Engineer: The target is the bacterial sporulation initiation inhibitor protein Soj: MSRIIAIANQKGGVGKTTTCVNLACALKMKGKRVLLVDCDPQGNSTSGMGVDKNSTPGAYELLIKNADTLDCIRQTPYGDVIPSNKELSGASVELVRQEKREFVLKNALQMVYNDYDYIFIDCPPSLELLTLNALVAADNVIIPMQCEYYALEGIADLMTTIRMCNKRLNPSLRIQGIVMTMYDARTNLTQQVAFELKEYFGAKVYETVIPRSVRLSEAPSHGKPGVAYDRIGKGSRAYMKLADEFLLREKYRKRS

The starting minibinder is: MRDEVLRALDDDDNIDRIILIFFIIGFKLAVRFGDPNFEKLFADFESFVELLEADEDNSEIIEEFKREANRQRAEYRRERDRRR

In silico complex, binder last:
Amino acid sequence: MSRIIAIANQKGGVGKTTTCVNLACALKMKGKRVLLVDCDPQGNSTSGMGVDKNSTPGAYELLIKNADTLDCIRQTPYGDVIPSNKELSGASVELVRQEKREFVLKNALQMVYNDYDYIFIDCPPSLELLTLNALVAADNVIIPMQCEYYALEGIADLMTTIRMCNKRLNPSLRIQGIVMTMYDARTNLTQQVAFELKEYFGAKVYETVIPRSVRLSEAPSHGKPGVAYDRIGKGSRAYMKLADEFLLREKYRKRS
Amino acid sequence: MRDEVLRALDDDDNIDRIILIFFIIGFKLAVRFGDPNFEKLFADFESFVELLEADEDNSEIIEEFKREANRQRAEYRRERDRRR
């Protein structure tokens, strides 16, 4: 039975796609069966996994054209991918007309529930039907946050959307954790934001932090996850540690 | 560390409580760094509290967060006045 994890934050540039791609690849490198579903019309995690954005069928056909889920999956050395492209930008409008429009992705993923250990959904930076489809399909949400002055800007809107989804559409949905990204320990501002998050949320904040890394930023232009592109870099080692911590959290969930 | 992970996964999964905590953290950062948008954040908090109070559950917890938010607003105004 697959665990489905949505990677979500409406604020752009917080390392959402980088986290999705690198965590998925790190888990594959640790022997897990992993699927990444790119629900962002920009297709950045598609490209980050080395899949051509012109690939069809993909997420748009899965959601709008009733395509067979297995036909939408691409195998890569870094993990399996359901790719995205610009056609997905119209999907929120087209989904409005469908019966049970929030459940389309959940239903499409049912046929592969036994094929993967983890399914990651890279959400768009919006709070519309694509994000709702991801939240309805998901068991947990991981929230990447950059520790900067306005780190919490817009977070209330994201959380209110998660609340509505939990109350009305997916009662099992939980927030699995918060990942601090692009971390630079040299600034007092970063330290204060990190301190407040850890003080109030405790273990819900991942102990592993993802440092600011030029190599992580370069990797998408080479069509590879950072952990495959620069295996010994500090950013890549951080994502490998994050994958270990993720697996530890999953182990404790099963025991409780 | 293992005990802490279990507590976080079990005790803090109430989404309403998580949202209230995000507001309090936002207030504390705004007080410390003198964010001119503090009052907008406070208005957003008040709107969320109205939503929760319509539910009639958790009123004692909500009052605790309201008291903390008001303490932060008093501190914000005190820090703003000191910087004049």
């Amino acid at each position: 039975m697959s665990r489905i994890i949505a990677i979500a934050n409406q604020k752009g540039g917080v390392g959402k796609t980088t986290t999705c791609v690198n965590l998925a690849c790190a888990l594959k490198m640790k022997g897990k069966r992993v699927l990444l579903v790119d629900c962002d019309p920009q297709g950045n995690s598609t490209s980050g996994m080395g899949v051509d954005k012109n690939s069809t069928p993909g997420a748009y056909e899965l959601l709008i054209k009733n395509a067979d889920t297995l036909d939408c999956i691409r195998q890569t050395p870094y993990g399996d991918v359901i790719p995205s492209n610009k056609e997905l930008s119209g999907a929120s409008v087209e989904l409005v007309r469908q019966e049970k429009r929030e459940f389309v992705l959940k239903n499409a993923l049912q046929m592969v529930y036994n094929d993967y250990d983890y399914i990651f959904i890279d959400c768009p930076p919006s709070l519309e039907l694509l994000t709702l489809n991801a939240l309805v399909a998901a068991d947990n949400v991981i929230i990447p946050m950059q520790c900067e002055y306005y780190a919490l800007e817009g977070i209330a809107d994201l959380m209110t959307t998660i609340r509505m989804c939990n109350k009305r559409l997916n009662p099992s949905l939980r927030i699995q954790g918060i990942v601090m990204t692009m971390y630079d320990a040299r600034t007092n501002l970063t330290q204060q934001v990190a301190f407040e998050l850890k003080e109030y949320f405790g273990a819900k904040v991942y102990e592993t932090v993802i440092p600011r890394s030029v190599r992580l930023s370069e990797a998408p232009s080479h069509g590879k996850p950072g952990v495959a592109y620069d295996r010994i870099g500090k950013g890549s080692r951080a994502y490998m540690k994050l994958a270990d911590e993720f697996l530890l959290r999953e182990k404790y969930r099963k025991r409780s | 560390m293992r005990d802490e992970v279990l507590r976080a996964l079990d005790d803090d999964d109430n989404i309403d409580r998580i949202i209230l905590i995000f507001f309090i953290i936002g207030f504390k950062l705004a007080v410390r760094f003198g964010d001119p948008n503090f009052e907008k954040l406070f208005a957003d908090f008040e709107s969320f509290v109205e939503l929760l109070e319509a539910d009639e559950d958790n009123s004692e917890i909500i009052e605790e967060f309201k008291r903390e938010a008001n303490r932060q607003r008093a501190e914000y105004r005190r820090e703003r006045d000191r910087r004049r």

Analyst: All structures and outcomes here are computed predictions, untested by experiment.

Engineer: Take D to I at position 16 and L to F at 29, in the binder's second helix. D16 forms a salt bridge with target R163, and L29 rests on target Q192 and V193. With only these substitutions, would binding stay the same?

Analyst: No, predicted binding falls sharply. I16 only grazes R163, while F29 keeps leucine's partners and adds target E196. The lost charge pair or the bulkier ring could be responsible.

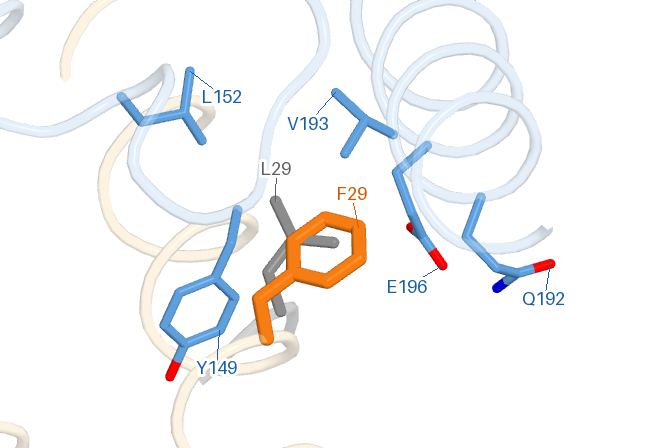
L to F at position 29 near target Q192, V193 and E196, with the old side chain gray, the new one orange and target residues blue. Here and below, any dashes link polar atoms that lie close in one sampled model; the text goes by what most predictions agree on, which may be fewer bonds.

Engineer: Binder loop residue D12 skims target K204, and F33 lies against target Y149, L189 and Q192. Do D to E at position 12 and F to Y at 33 weaken binding?

Analyst: No, predicted binding is about unchanged. E12 makes a backbone hydrogen bond with K204, but binder D13 loses its salt bridge there. Y33 keeps Y149 and L189, while it and binder L29 leave Q192. Gains and losses may cancel.

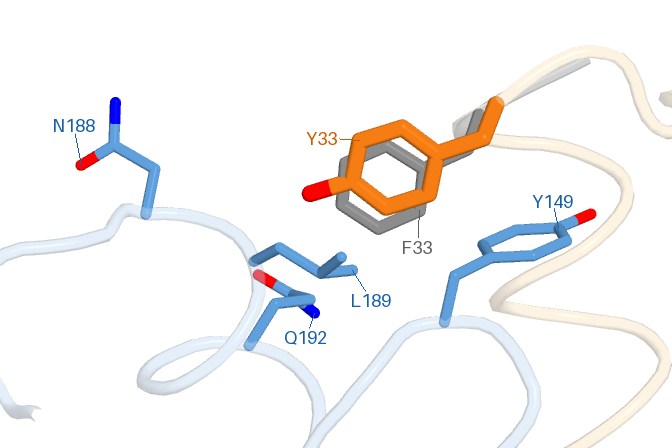
F to Y at position 33, with target Y149, L189 and Q192.

Engineer: Binder I25 nestles among target L152, E196, L197, Y200 and F201. Which binds more strongly, I to R at position 25 or the best design so far?

Analyst: The best design so far, by a wide predicted margin. R25 keeps only Y200 and F201, the binder shifts, and its I18 loses target M159 and I175. This largely hydrophobic site probably rejects a charge, despite new salt bridges elsewhere.

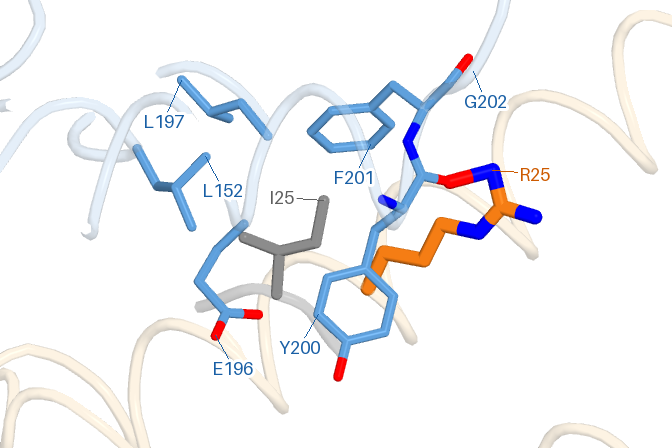
I to R at position 25, with target L152, L197, Y200 and F201.

Engineer: What should I expect from D to N at position 12 with D to S at 35? Binder D12 is at the edge of target K204, and loop residue D35 hydrogen-bonds to target Y149.

Analyst: Essentially no effect on predicted binding. N12 settles against K204, while S35 hardly reaches Y149. That hydrogen bond seems dispensable.

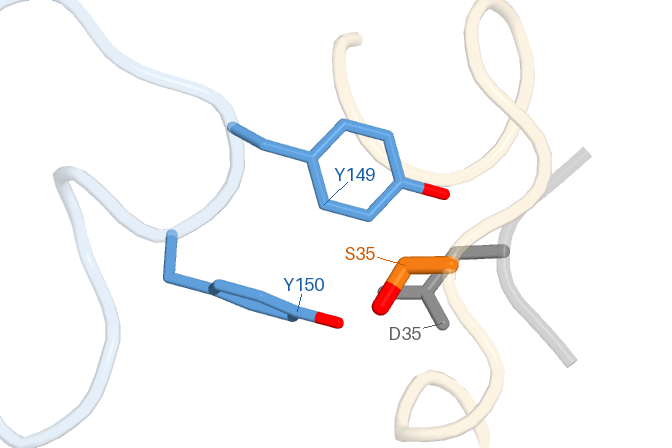
D to S at position 35, beside target Y149 and Y150.

Engineer: Binder I21 leans on target Y200 and F201, and F23 on target A156. Would a mutant with I to V at position 21 and F to M at 23 beat the best design so far?

Analyst: Probably not; they are predicted to be even. V21 retains both rings, and M23 has no lasting contact, suggesting that touching A156 adds little.

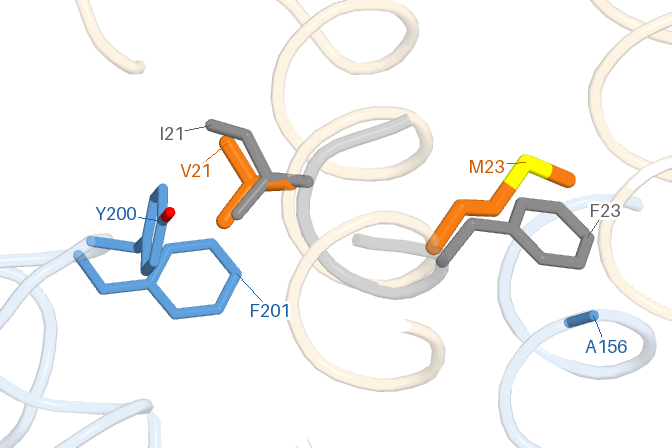
I to V at position 21 and F to M at 23, with target A156, Y200 and F201.

Engineer: If I to A at position 21 were the only change, trimming the side chain that meets those two target rings, would binding hold?

Analyst: Yes, it is predicted to hold. Even alanine reaches both, and binder D13 gains a salt bridge with target R174. Bulk appears unnecessary here.

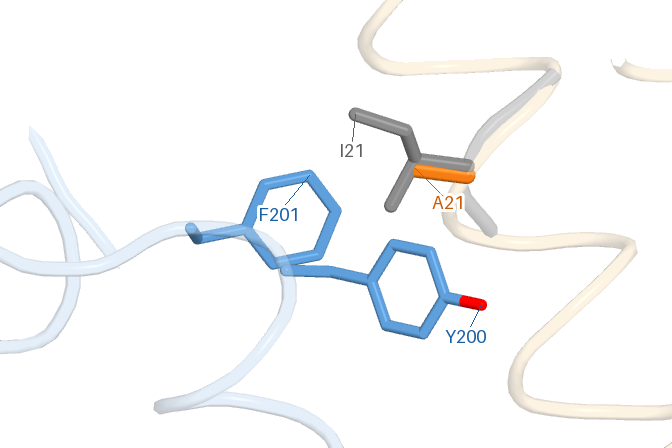
I to A at position 21, beside target Y200 and F201.

Engineer: Binder I18, in the second helix, contacts target M159, I175, F201 and K204. Does I to V at position 18 make a weaker binder?

Analyst: Yes, weaker in the prediction. V18 keeps I175 and F201 but loses M159 and K204. Being one carbon smaller, it probably underfills this hydrophobic site.

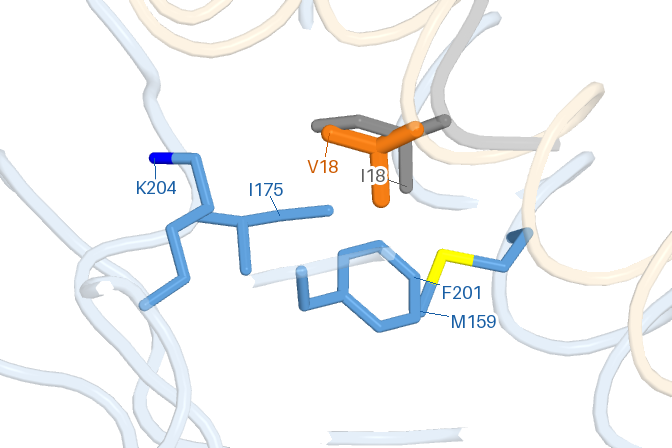
I to V at position 18, with target M159, I175, F201 and K204.

Engineer: R2, in the binder's first helix, has no stable target contact. How does R to K at position 2 rank against the best design so far?

Analyst: They look equivalent in the model. K2 forms a salt bridge with target E199, but such a peripheral pair may gain little over contact with water.

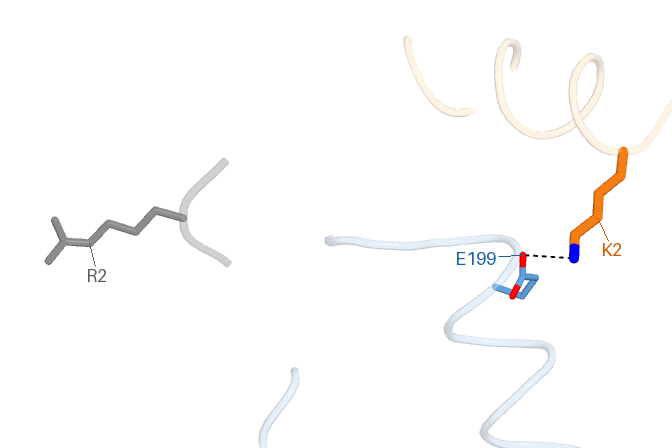
R to K at position 2 near target E199, with the old binder overlaid on the new pose.

Engineer: What is the expected effect of M to K at position 1 with D to Y at 12? Binder M1 makes no regular contact, and D12 just brushes target K204.

Analyst: No real change is expected. K1 stays free, while Y12 lies against target Y200, F201 and K204 and hydrogen-bonds to Y200's backbone. The contacts don't explain why this brings no benefit.

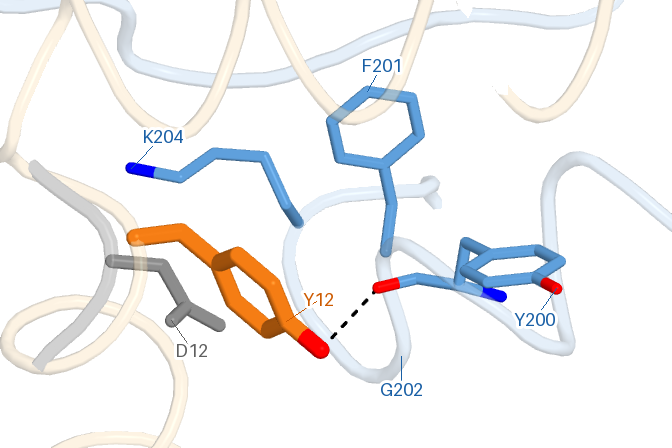
D to Y at position 12, with target Y200, F201 and K204.

Engineer: Would I to N at position 18 with A to F at 30 beat the best design so far? Binder I18 fills the site by target M159, I175 and F201, and A30 grazes target Y149.

Analyst: Probably not; it is predicted to fall far short. N18 retains only F201, and F30 finds no steady partner. Given the valine result, I suspect the small polar residue at 18, though F30 may contribute.

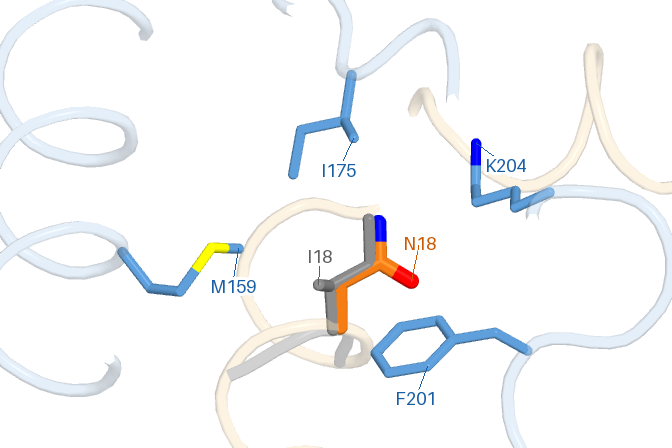
I to N at position 18, with target M159, I175 and F201.

Engineer: Consider I to L at position 25 with F to Y at 33. Binder I25 spans target L152 through to Y200 and F201, and F33 meets target Y149, L189 and Q192. Would binding stay the same?

Analyst: No, it is predicted to decrease. L25 loses Y200 and F201, and binder I18 loses target M159 and F201. Y33 trades Q192 for a backbone hydrogen bond with Y149. Since Y33 was tolerated in another pairing, leucine's different branching is the likelier cause.

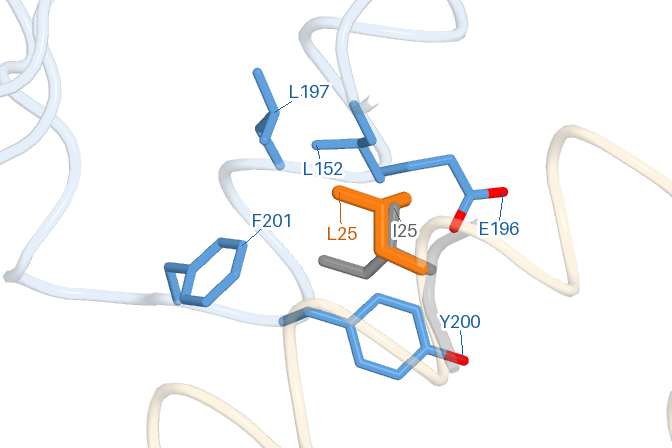
I to L at position 25, with target L152, L197, Y200 and F201.

Engineer: Does D to F at position 35, replacing the binder's hydrogen-bond partner for target Y149, weaken binding?

Analyst: No, predicted binding strengthens, and this becomes the best design so far. F35 lies against target Y149 and L189, and binder F33 gains target N188. Covering this nonpolar patch is probably worth more than the hydrogen bond.

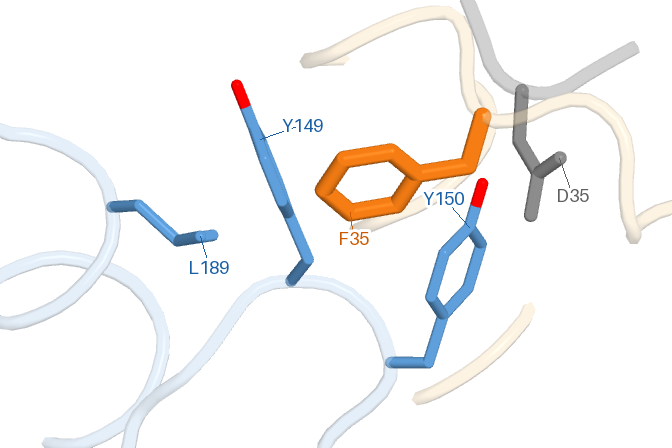
D to F at position 35, with target Y149 and L189.

Engineer: With F35 kept, how do R to F at position 32 and F to Q at 33 rank? Binder R32 hydrogen-bonds to target Q192, and F33 touches target N188, L189 and Q192.

Analyst: The best design so far is predicted to bind more strongly. F32 touches Q192 without the hydrogen bond, and Q33 keeps only L189. Either loss could matter.

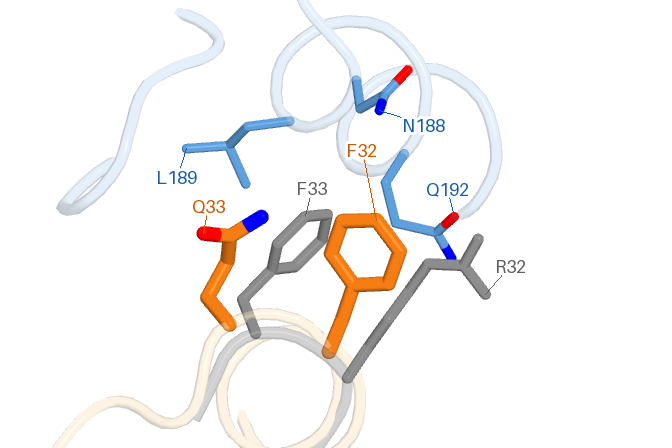
R to F at position 32 and F to Q at 33, with target N188, L189 and Q192.

Engineer: What about L to I at position 29 with F to L at 35? Binder L29 sits on target Q192 and V193, and F35 on target Y149 and L189.

Analyst: Predicted binding barely changes, so F35 stays. I29 keeps the same partners, and L35 holds Y149 alone. A nonpolar side chain may suffice at 35, unless I29 masks a loss.

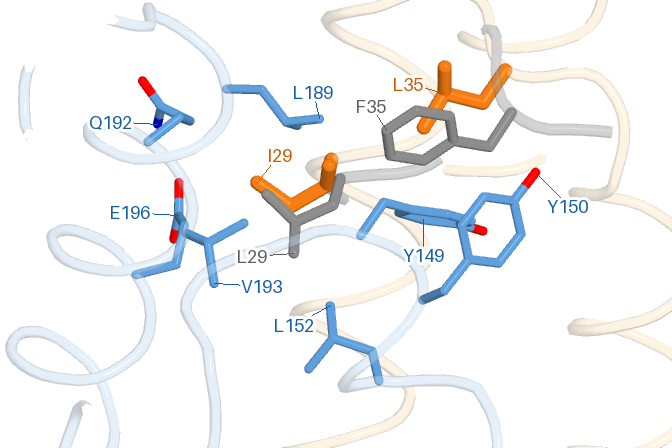
L to I at position 29 and F to L at 35, with target Y149, L189, Q192 and V193.

Engineer: L52, in the binder's third helix, scarcely meets target R163. Would L to V at position 52 beat the best design so far?

Analyst: Probably not; the prediction is a tie. V52 is just as marginal, so little is likely at stake.

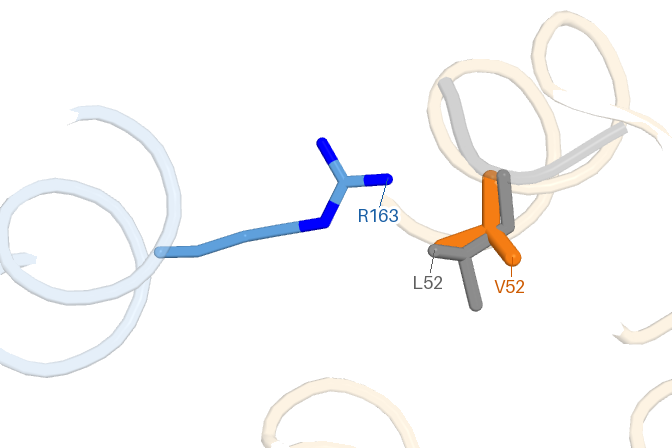
L to V at position 52, near target R163.

Engineer: Take L to R at position 6 with L to I at 29. Binder L6, in the first helix, skims target E199 and Y200, while L29 contacts target Q192 and V193. Would binding stay the same?

Analyst: No, predicted binding increases, and both substitutions are kept. R6 has no steady contact, but I29 adds target Y149 and L152. Binder N37 gains a hydrogen bond to target E153, while binder F22 loses target M145 and L152. The binder may seat better around Y149, but I29 made no such contacts in its earlier pairing, so neither substitution earns sole credit.

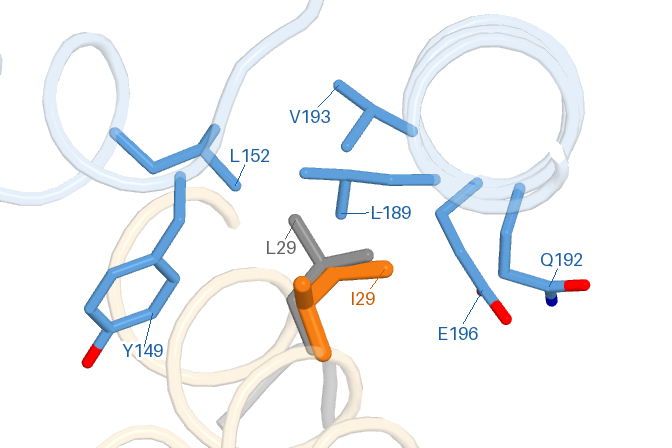
L to I at position 29, with target Y149, L152, Q192 and V193.

Engineer: Which design is best overall?

Analyst: This one, carrying R6, I29 and F35, with a confidently modelled interface and better predicted binding than the start: MRDEVRRALDDDDNIDRIILIFFIIGFKIAVRFGFPNFEKLFADFESFVELLEADEDNSEIIEEFKREANRQRAEYRRERDRRR

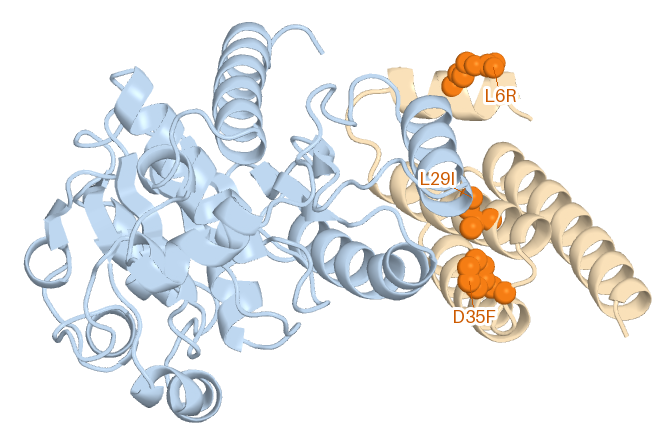
The final complex, with the target pale blue, the binder pale orange and side chains differing from the start as orange spheres.

Engineer: What does this target want from a binder?

Analyst: The predictions favor a helix laying hydrophobic side chains along the target's L152, M159, I175, L197, Y200 and F201. Isoleucine fits best among the residues tried at binder positions 18 and 25, with the untested I19 and F22 between them. Near target Y149 and L189, the predictions favor a nonpolar residue at binder position 35, an aromatic at 33 and isoleucine or leucine at 29.

Binder D16 and R32, paired with target R163 and Q192, seem worth keeping, though neither was changed alone. Binder positions 1, 2, 12, 21, 23 and 52 tolerate the substitutions tried, and extra peripheral contacts offer little predicted gain. Avoid shrinking 18, reshaping 25, or putting polar or charged side chains at either.